# A minibinder on the SufE family protein of Sessilibacter corallicola

The starting design was a 64-residue minibinder that lay with two helices against its target, a SufE family protein from Sessilibacter corallicola. The structures and binding effects described here, however believable, were computed and not measured.

Target sequence: MKAESQFFDMSAVDINQLHQAKGWQQKYKLLLRWGKLIQPDCAIRIDDFKLNACEANTWVKCTKLLENSDPILTIRFDSESSVVKGLGILILYHCHEKSFEAVRDFDLDGLMTDLQLTSHLSPSRVNGFLSLWTAVKSFCKHH

Starting binder: SIEGMSIEELEKSLKRFLDRYGRELAEEVKAGEITKQEGEDDFLEMLEVVPDMLQAHRERKARQ

The two are predicted to dock like this:
């Protein structure tokens, strides 16, 4: 019951552990386990929030909140792919409940290069993951 | 590094990894750190990643 109303508990995510992991195997082990924090969110499983470029069924809903006149991004995210959820943790960690300015300053391409993970992914995984990032950036640009 | 491997070397490395990963999950289940269902799910999720890596590597080699 509580799982559907709680989207992300990022306290279990230690991004330094990911950077310190040696090799792709340990990095994917961490990402897949952290991806389990993204529980099903049936309220956003509708076409309005669906990422059409993602081969796996994936949904995102962005909302702006004002905190002391500062726009803060909140993200609801769900996917039927464990890999997409695992990679999505990287975006949620850096963007969820962050200011629009922090989101615009986030360099996902640099992070993926530093982690050396994209060379291990099929084009469909990369495109699906990048479609999530594109949706987040577009929201912050237009709202 | 994966970039210097032949396809055959990568396949063998990934098979050894999956064997090791499966044993690690079995030990975590035995220790009560995860349930049997969680261990099975974790293995299947990793099993989904490995063929993707082989396909991506074949595509990189074909472009070279």

On helix 1, Leu14 and Phe17 rested against target Trp24, while Glu24 and Glu28 paired with target Lys29. Helix 2 laid Met46, Val49 and Met53 along target Tyr28. Its acidic residues Asp42, Glu45, Glu48 and Asp52 reached the target's basic Arg33, Lys36 and Arg125. Each mutant was made from the best design so far, the incumbent, and compared with it.

## The helix facing target Trp24 to Lys36

F17K left predicted binding about unchanged. Phe17 had packed against target Trp24 and Gln25. Lysine still touched Trp24, presumably through its hydrocarbon stem, and its backbone hydrogen-bonded to Gln25. Binder Met46 also reached Gln25, while binder Glu24 lost its salt bridge to target Lys29. An aromatic ring seemed dispensable here, but the incumbent stayed.

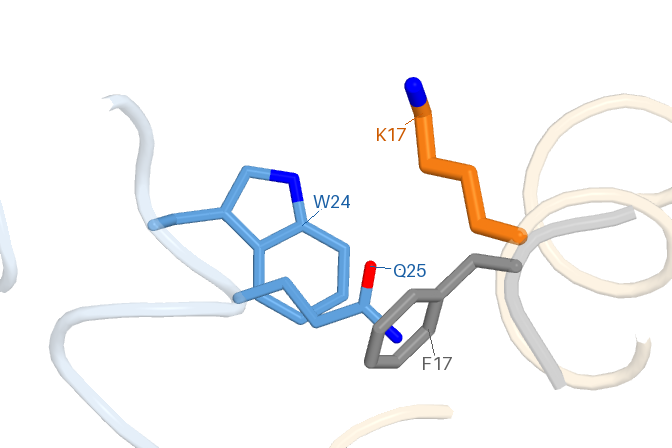
F17K beside target Trp24 and Gln25, with the old side chain gray, the new one orange and target residues blue. Only one of the repeated predictions is pictured each time, with dashes for its possible hydrogen bonds; the text goes by what most predictions agree on, which may be fewer bonds.

F17Y+E28D was predicted to bind worse. No reliable pose emerged, so the new contacts were unknown. Tyrosine added a hydroxyl near target Trp24 and Gln25, and aspartate shortened a side chain that had paired with target Lys29 and Arg33. Either could have been responsible.

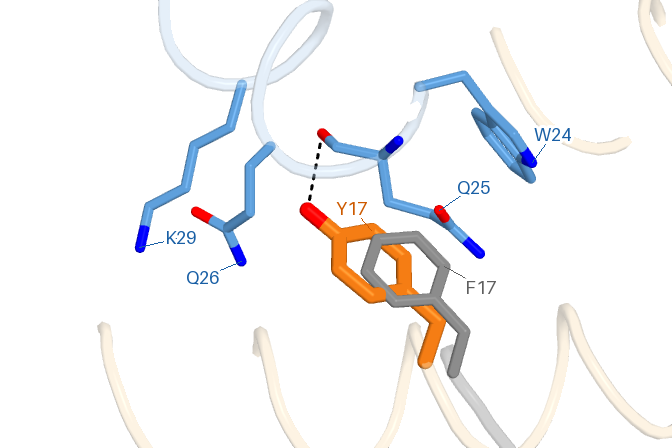
F17Y with target Trp24, Gln25, Gln26 and Lys29.

D42K+E45Q gave a large predicted loss and could not be placed with confidence. Asp42 had formed salt bridges with target Arg33 and Lys36, and Glu45 with Lys36. A positive charge facing that basic patch was a plausible culprit, though neither change was tested alone.

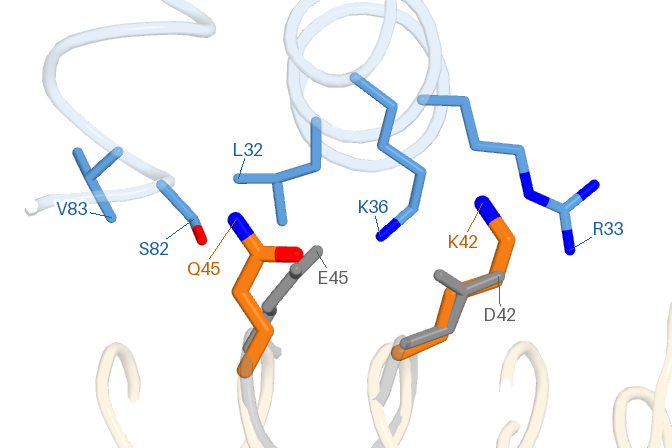
D42K+E45Q laid onto the earlier design's pose, with target Leu32, Arg33, Lys36, Ser82 and Val83.

With S13A, the calculation saw essentially no difference. Neither serine nor alanine kept a steady contact with the target, and the change was not retained.

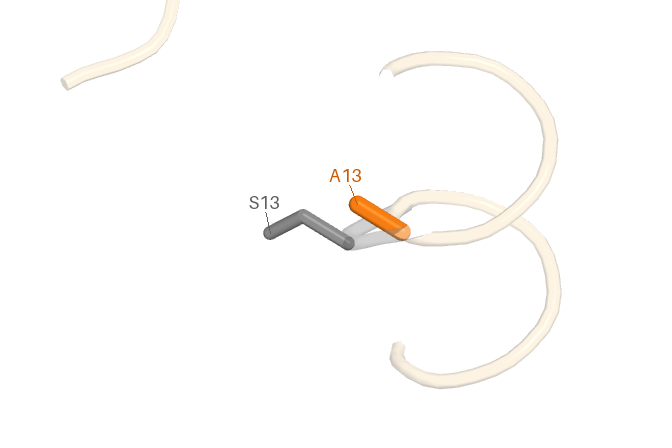
S13A, with no target residue near enough to draw.

## The target's His120 loop and its basic side chains

M53Y+E59R was disfavored by the calculation, and its pose was uncertain. Met53 had fitted among target Trp24, Tyr28 and His120, while Glu59 had leaned on target Pro123. A rigid tyrosine might have fitted poorly where flexible methionine sat, but the charge reversal at 59 could also have contributed.

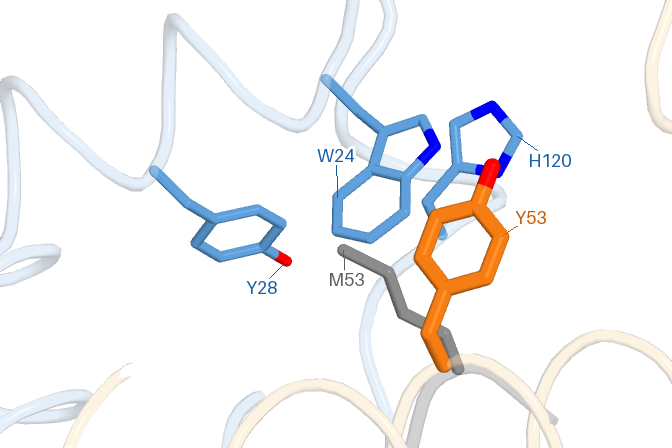
M53Y among target Trp24, Tyr28 and His120.

E48W on its own reduced predicted binding. Glu48 had packed against target Val83 and formed a salt bridge with target Arg125. The mutant had no dependable pose, but a bulky, uncharged indole would probably have been a poor substitute for that carboxylate.

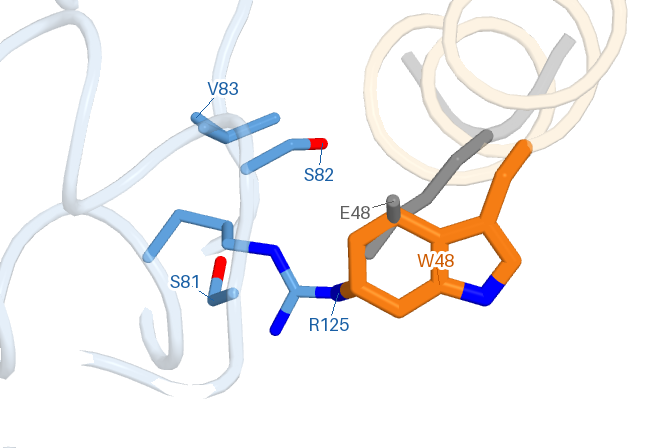
E48W near target Ser81, Ser82, Val83 and Arg125.

E24D was inferior by the score, again without a trustworthy pose. Aspartate kept the charge but had less reach toward target Lys29. That was an incomplete explanation, since F17K had lost the same salt bridge at no apparent cost.

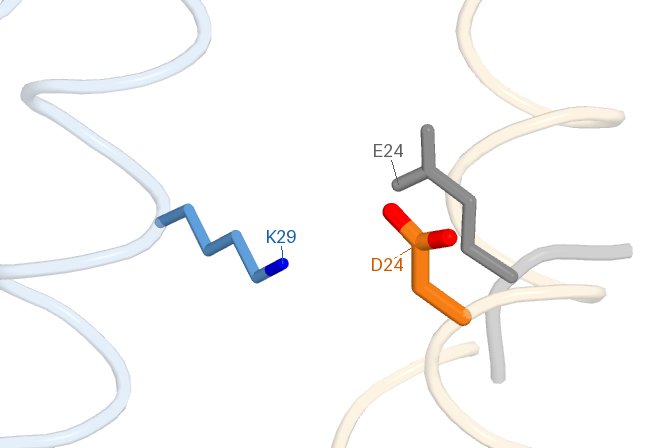
E24D opposite target Lys29.

For E48D+R60H, the result was a predicted loss with no clear placement on the target. Both side chains became shorter. Asp48 might have fallen short of target Arg125, or His60 might have missed the hydrogen bond that Arg60 had made to the backbone of target Ser119.

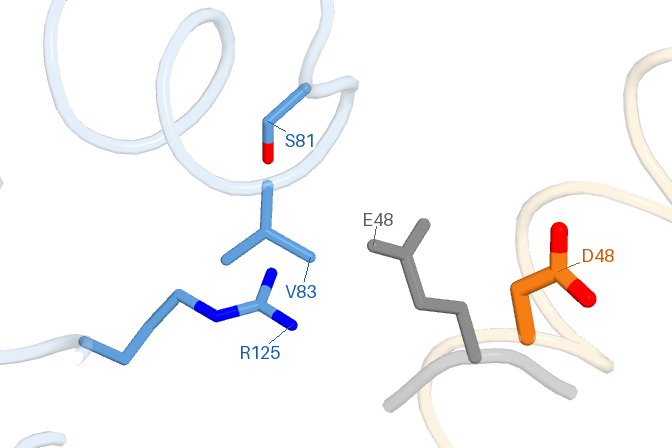
E48D with target Ser81, Val83 and Arg125.

E59D made no appreciable difference to predicted binding. Glutamate had packed against target Pro123, whereas aspartate only grazed it, suggesting that this contact contributed little. The starting design remained the incumbent.

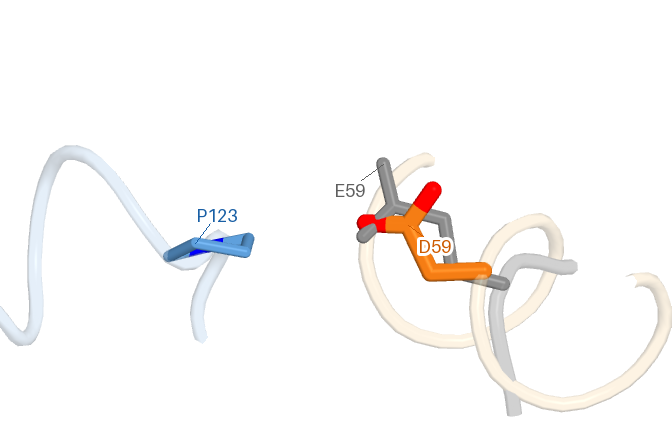
E59D next to target Pro123.

## Helix 2 along target Leu32, Ser82 and Trp24

E45G was predicted to bind far better and became the incumbent. Glu45 had formed a salt bridge with target Lys36 and had packed against and hydrogen-bonded to target Ser82. Glycine gave all that up, making only glancing contact with target Leu32, Ser82 and Val83.

Elsewhere, the backbone of binder Glu38 gained a hydrogen bond to target Lys36, binder Glu48 packed against target Ser81, and binder Glu24 lost its salt bridge. Glycine usually destabilizes a helix, so the benefit may have come from removing bulk and letting helix 2 settle more comfortably. If so, the similarly sized glutamine tried earlier would have offered no such relief.

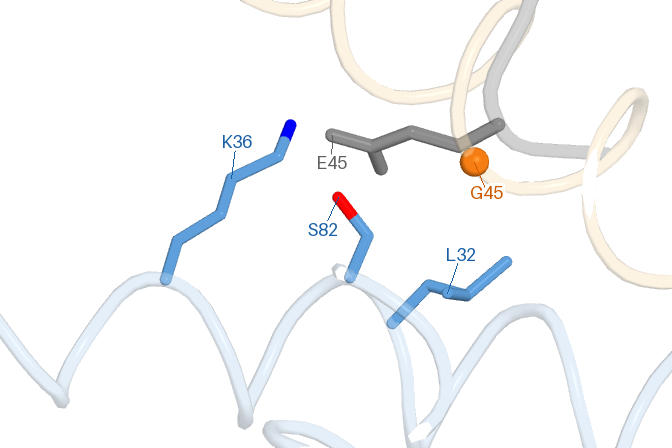
E45G facing target Leu32, Lys36 and Ser82.

M53H lowered predicted binding. Histidine kept methionine's packing against target Trp24 and His120 and even added a hydrogen bond to His120. The cost of partly burying a polar ring may have outweighed that bond.

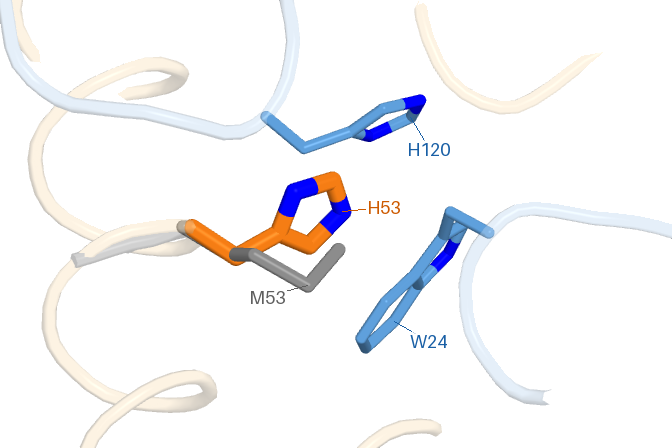
M53H between target Trp24 and His120.

R20S+D42L brought a predicted gain, and both changes entered the incumbent. Arg20 had only brushed target Gln25, and serine made no lasting contact. Leu42 traded aspartate's salt bridges with target Arg33 and Lys36 for packing against both residues and target Leu32. Binder Asp41 took over the pairing with Lys36, and the bond from binder Glu38 disappeared. At target Lys29, binder Phe17 gained packing and Glu24 regained its salt bridge, while Glu28 lost its own.

Leucine plausibly suited Leu32 and the hydrocarbon stems of the basic residues, without the repulsion a lysine would bring. Its contribution could not be separated from that of R20S, however.

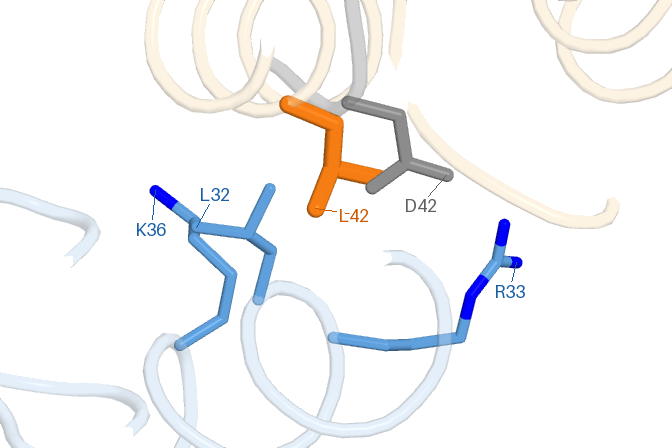
D42L against target Leu32, Arg33 and Lys36.

The calculation disfavored E38Y+E48Y. Tyr38 gained packing on target Lys36 where glutamate had made no steady contact, and binder Ala56 picked up target Leu121. Tyr48, however, lost touch with the target. Glu48 had been packing along target Ser81 to Val83 and hydrogen-bonding to Ser81 and the backbone of Ser82 and Val83. Losing that network was the likelier cause, consistent with E48W, although this mutant did not isolate it.

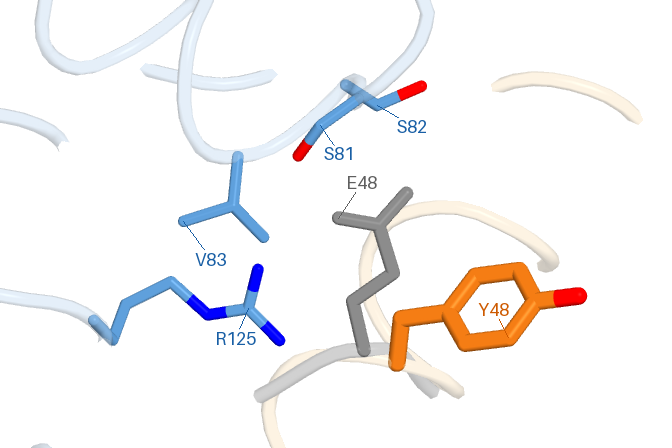
E48Y with target Ser81, Ser82, Val83 and Arg125.

M53N was predicted to bind worse. Asparagine still touched target Trp24, but exchanged packing on target His120 for side-chain and backbone hydrogen bonds. Binder Phe17 also lost its contact with Trp24. As with histidine, polar bonds apparently could not replace methionine's nonpolar fit.

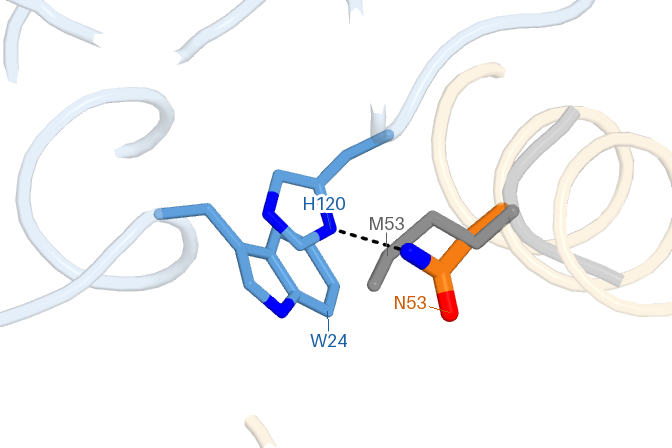
M53N beside target Trp24 and His120.

## Around the edges of the interface

P51L was superior by the score and was carried into the incumbent. Neither proline nor leucine made steady target contact, so the effect was presumably indirect. Proline lacks a backbone NH and disrupts helices, and leucine may have made helix 2 more regular. Binder Glu48, Val49 and Ala56 gained packing on target Arg125, Val83 and Ser122, respectively, although Glu48 gave up its packing on Ser82 and its bond to the Val83 backbone.

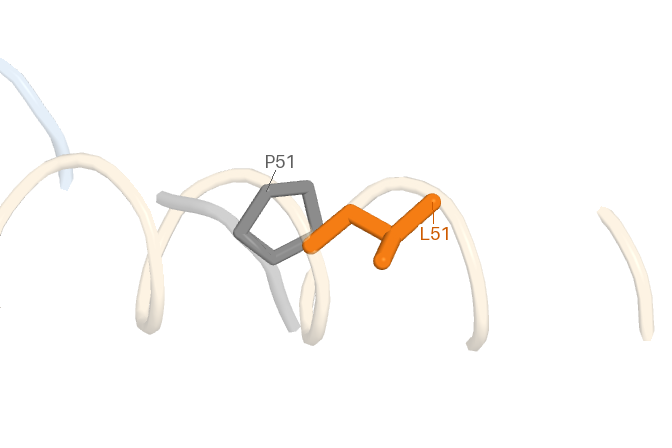
P51L, with no target residue close enough to be shown.

L25Y produced a predicted loss and was dropped. Leucine had barely reached target Arg33, and tyrosine merely skimmed Arg33 and Lys29, while binder Phe17 lost its packing on Lys29. The larger ring may have disturbed its neighbors, but the contacts offered little explanation.

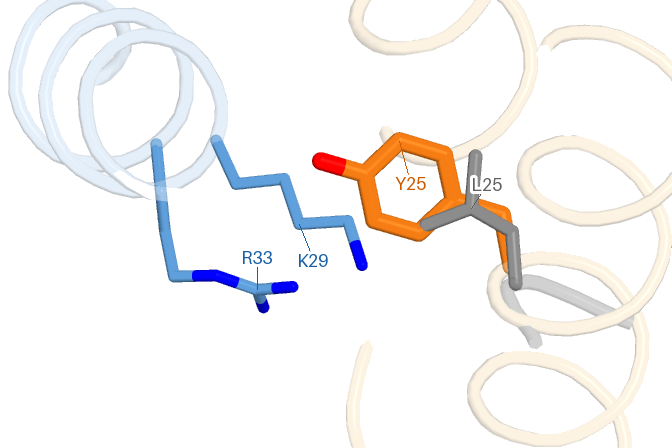
L25Y near target Lys29 and Arg33.

## What this target wants from a binder

The best design carried R20S+D42L+E45G+P51L. It was predicted to bind far better than the start, and its interface was modelled with confidence.

Final binder: SIEGMSIEELEKSLKRFLDSYGRELAEEVKAGEITKQEGEDLFLGMLEVVLDMLQAHRERKARQ

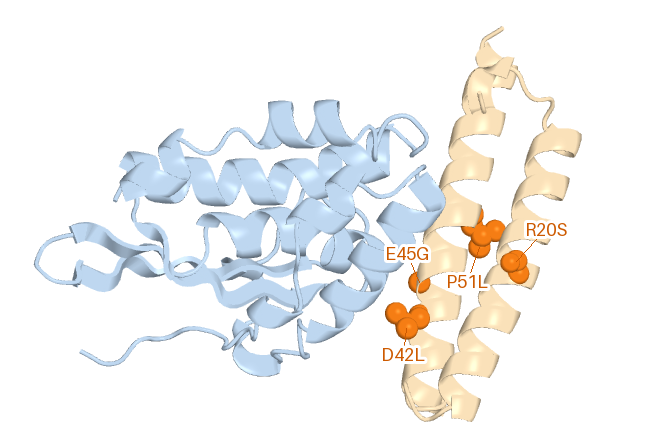
The whole final complex, with the target pale blue, the binder pale orange and side chains that differ from the start as orange spheres.

The predictions favored a nonpolar center. Binder Met53 packed against target Trp24 and His120, with Leu14 and Phe17 also covering Trp24, although position 17 tolerated lysine. Binder Met46 and Val49, never varied, covered target Tyr28. Leucine at 42, introduced alongside Ser20, extended this surface over target Leu32. Along helix 2, the calculation preferred glycine to glutamate at 45 and leucine to proline at 51.

Acidic side chains lined the rim, where binder Glu24, Glu28 and Asp41 paired with target Lys29, Arg33 and Lys36, respectively. Glutamate looked best at 48, reaching both the Ser81 region and Arg125 of the target, while binder Asp52 hydrogen-bonded to target Ser122.

The predictions argued against polar replacements at 53, aromatic rings at 48, aspartate at 24 and tyrosine at 25. Lysine at 42 was also suspect, though tested only in a pair. Overall, a comfortable fit of helix 2 appeared to matter more than keeping every salt bridge or adding hydrogen bonds.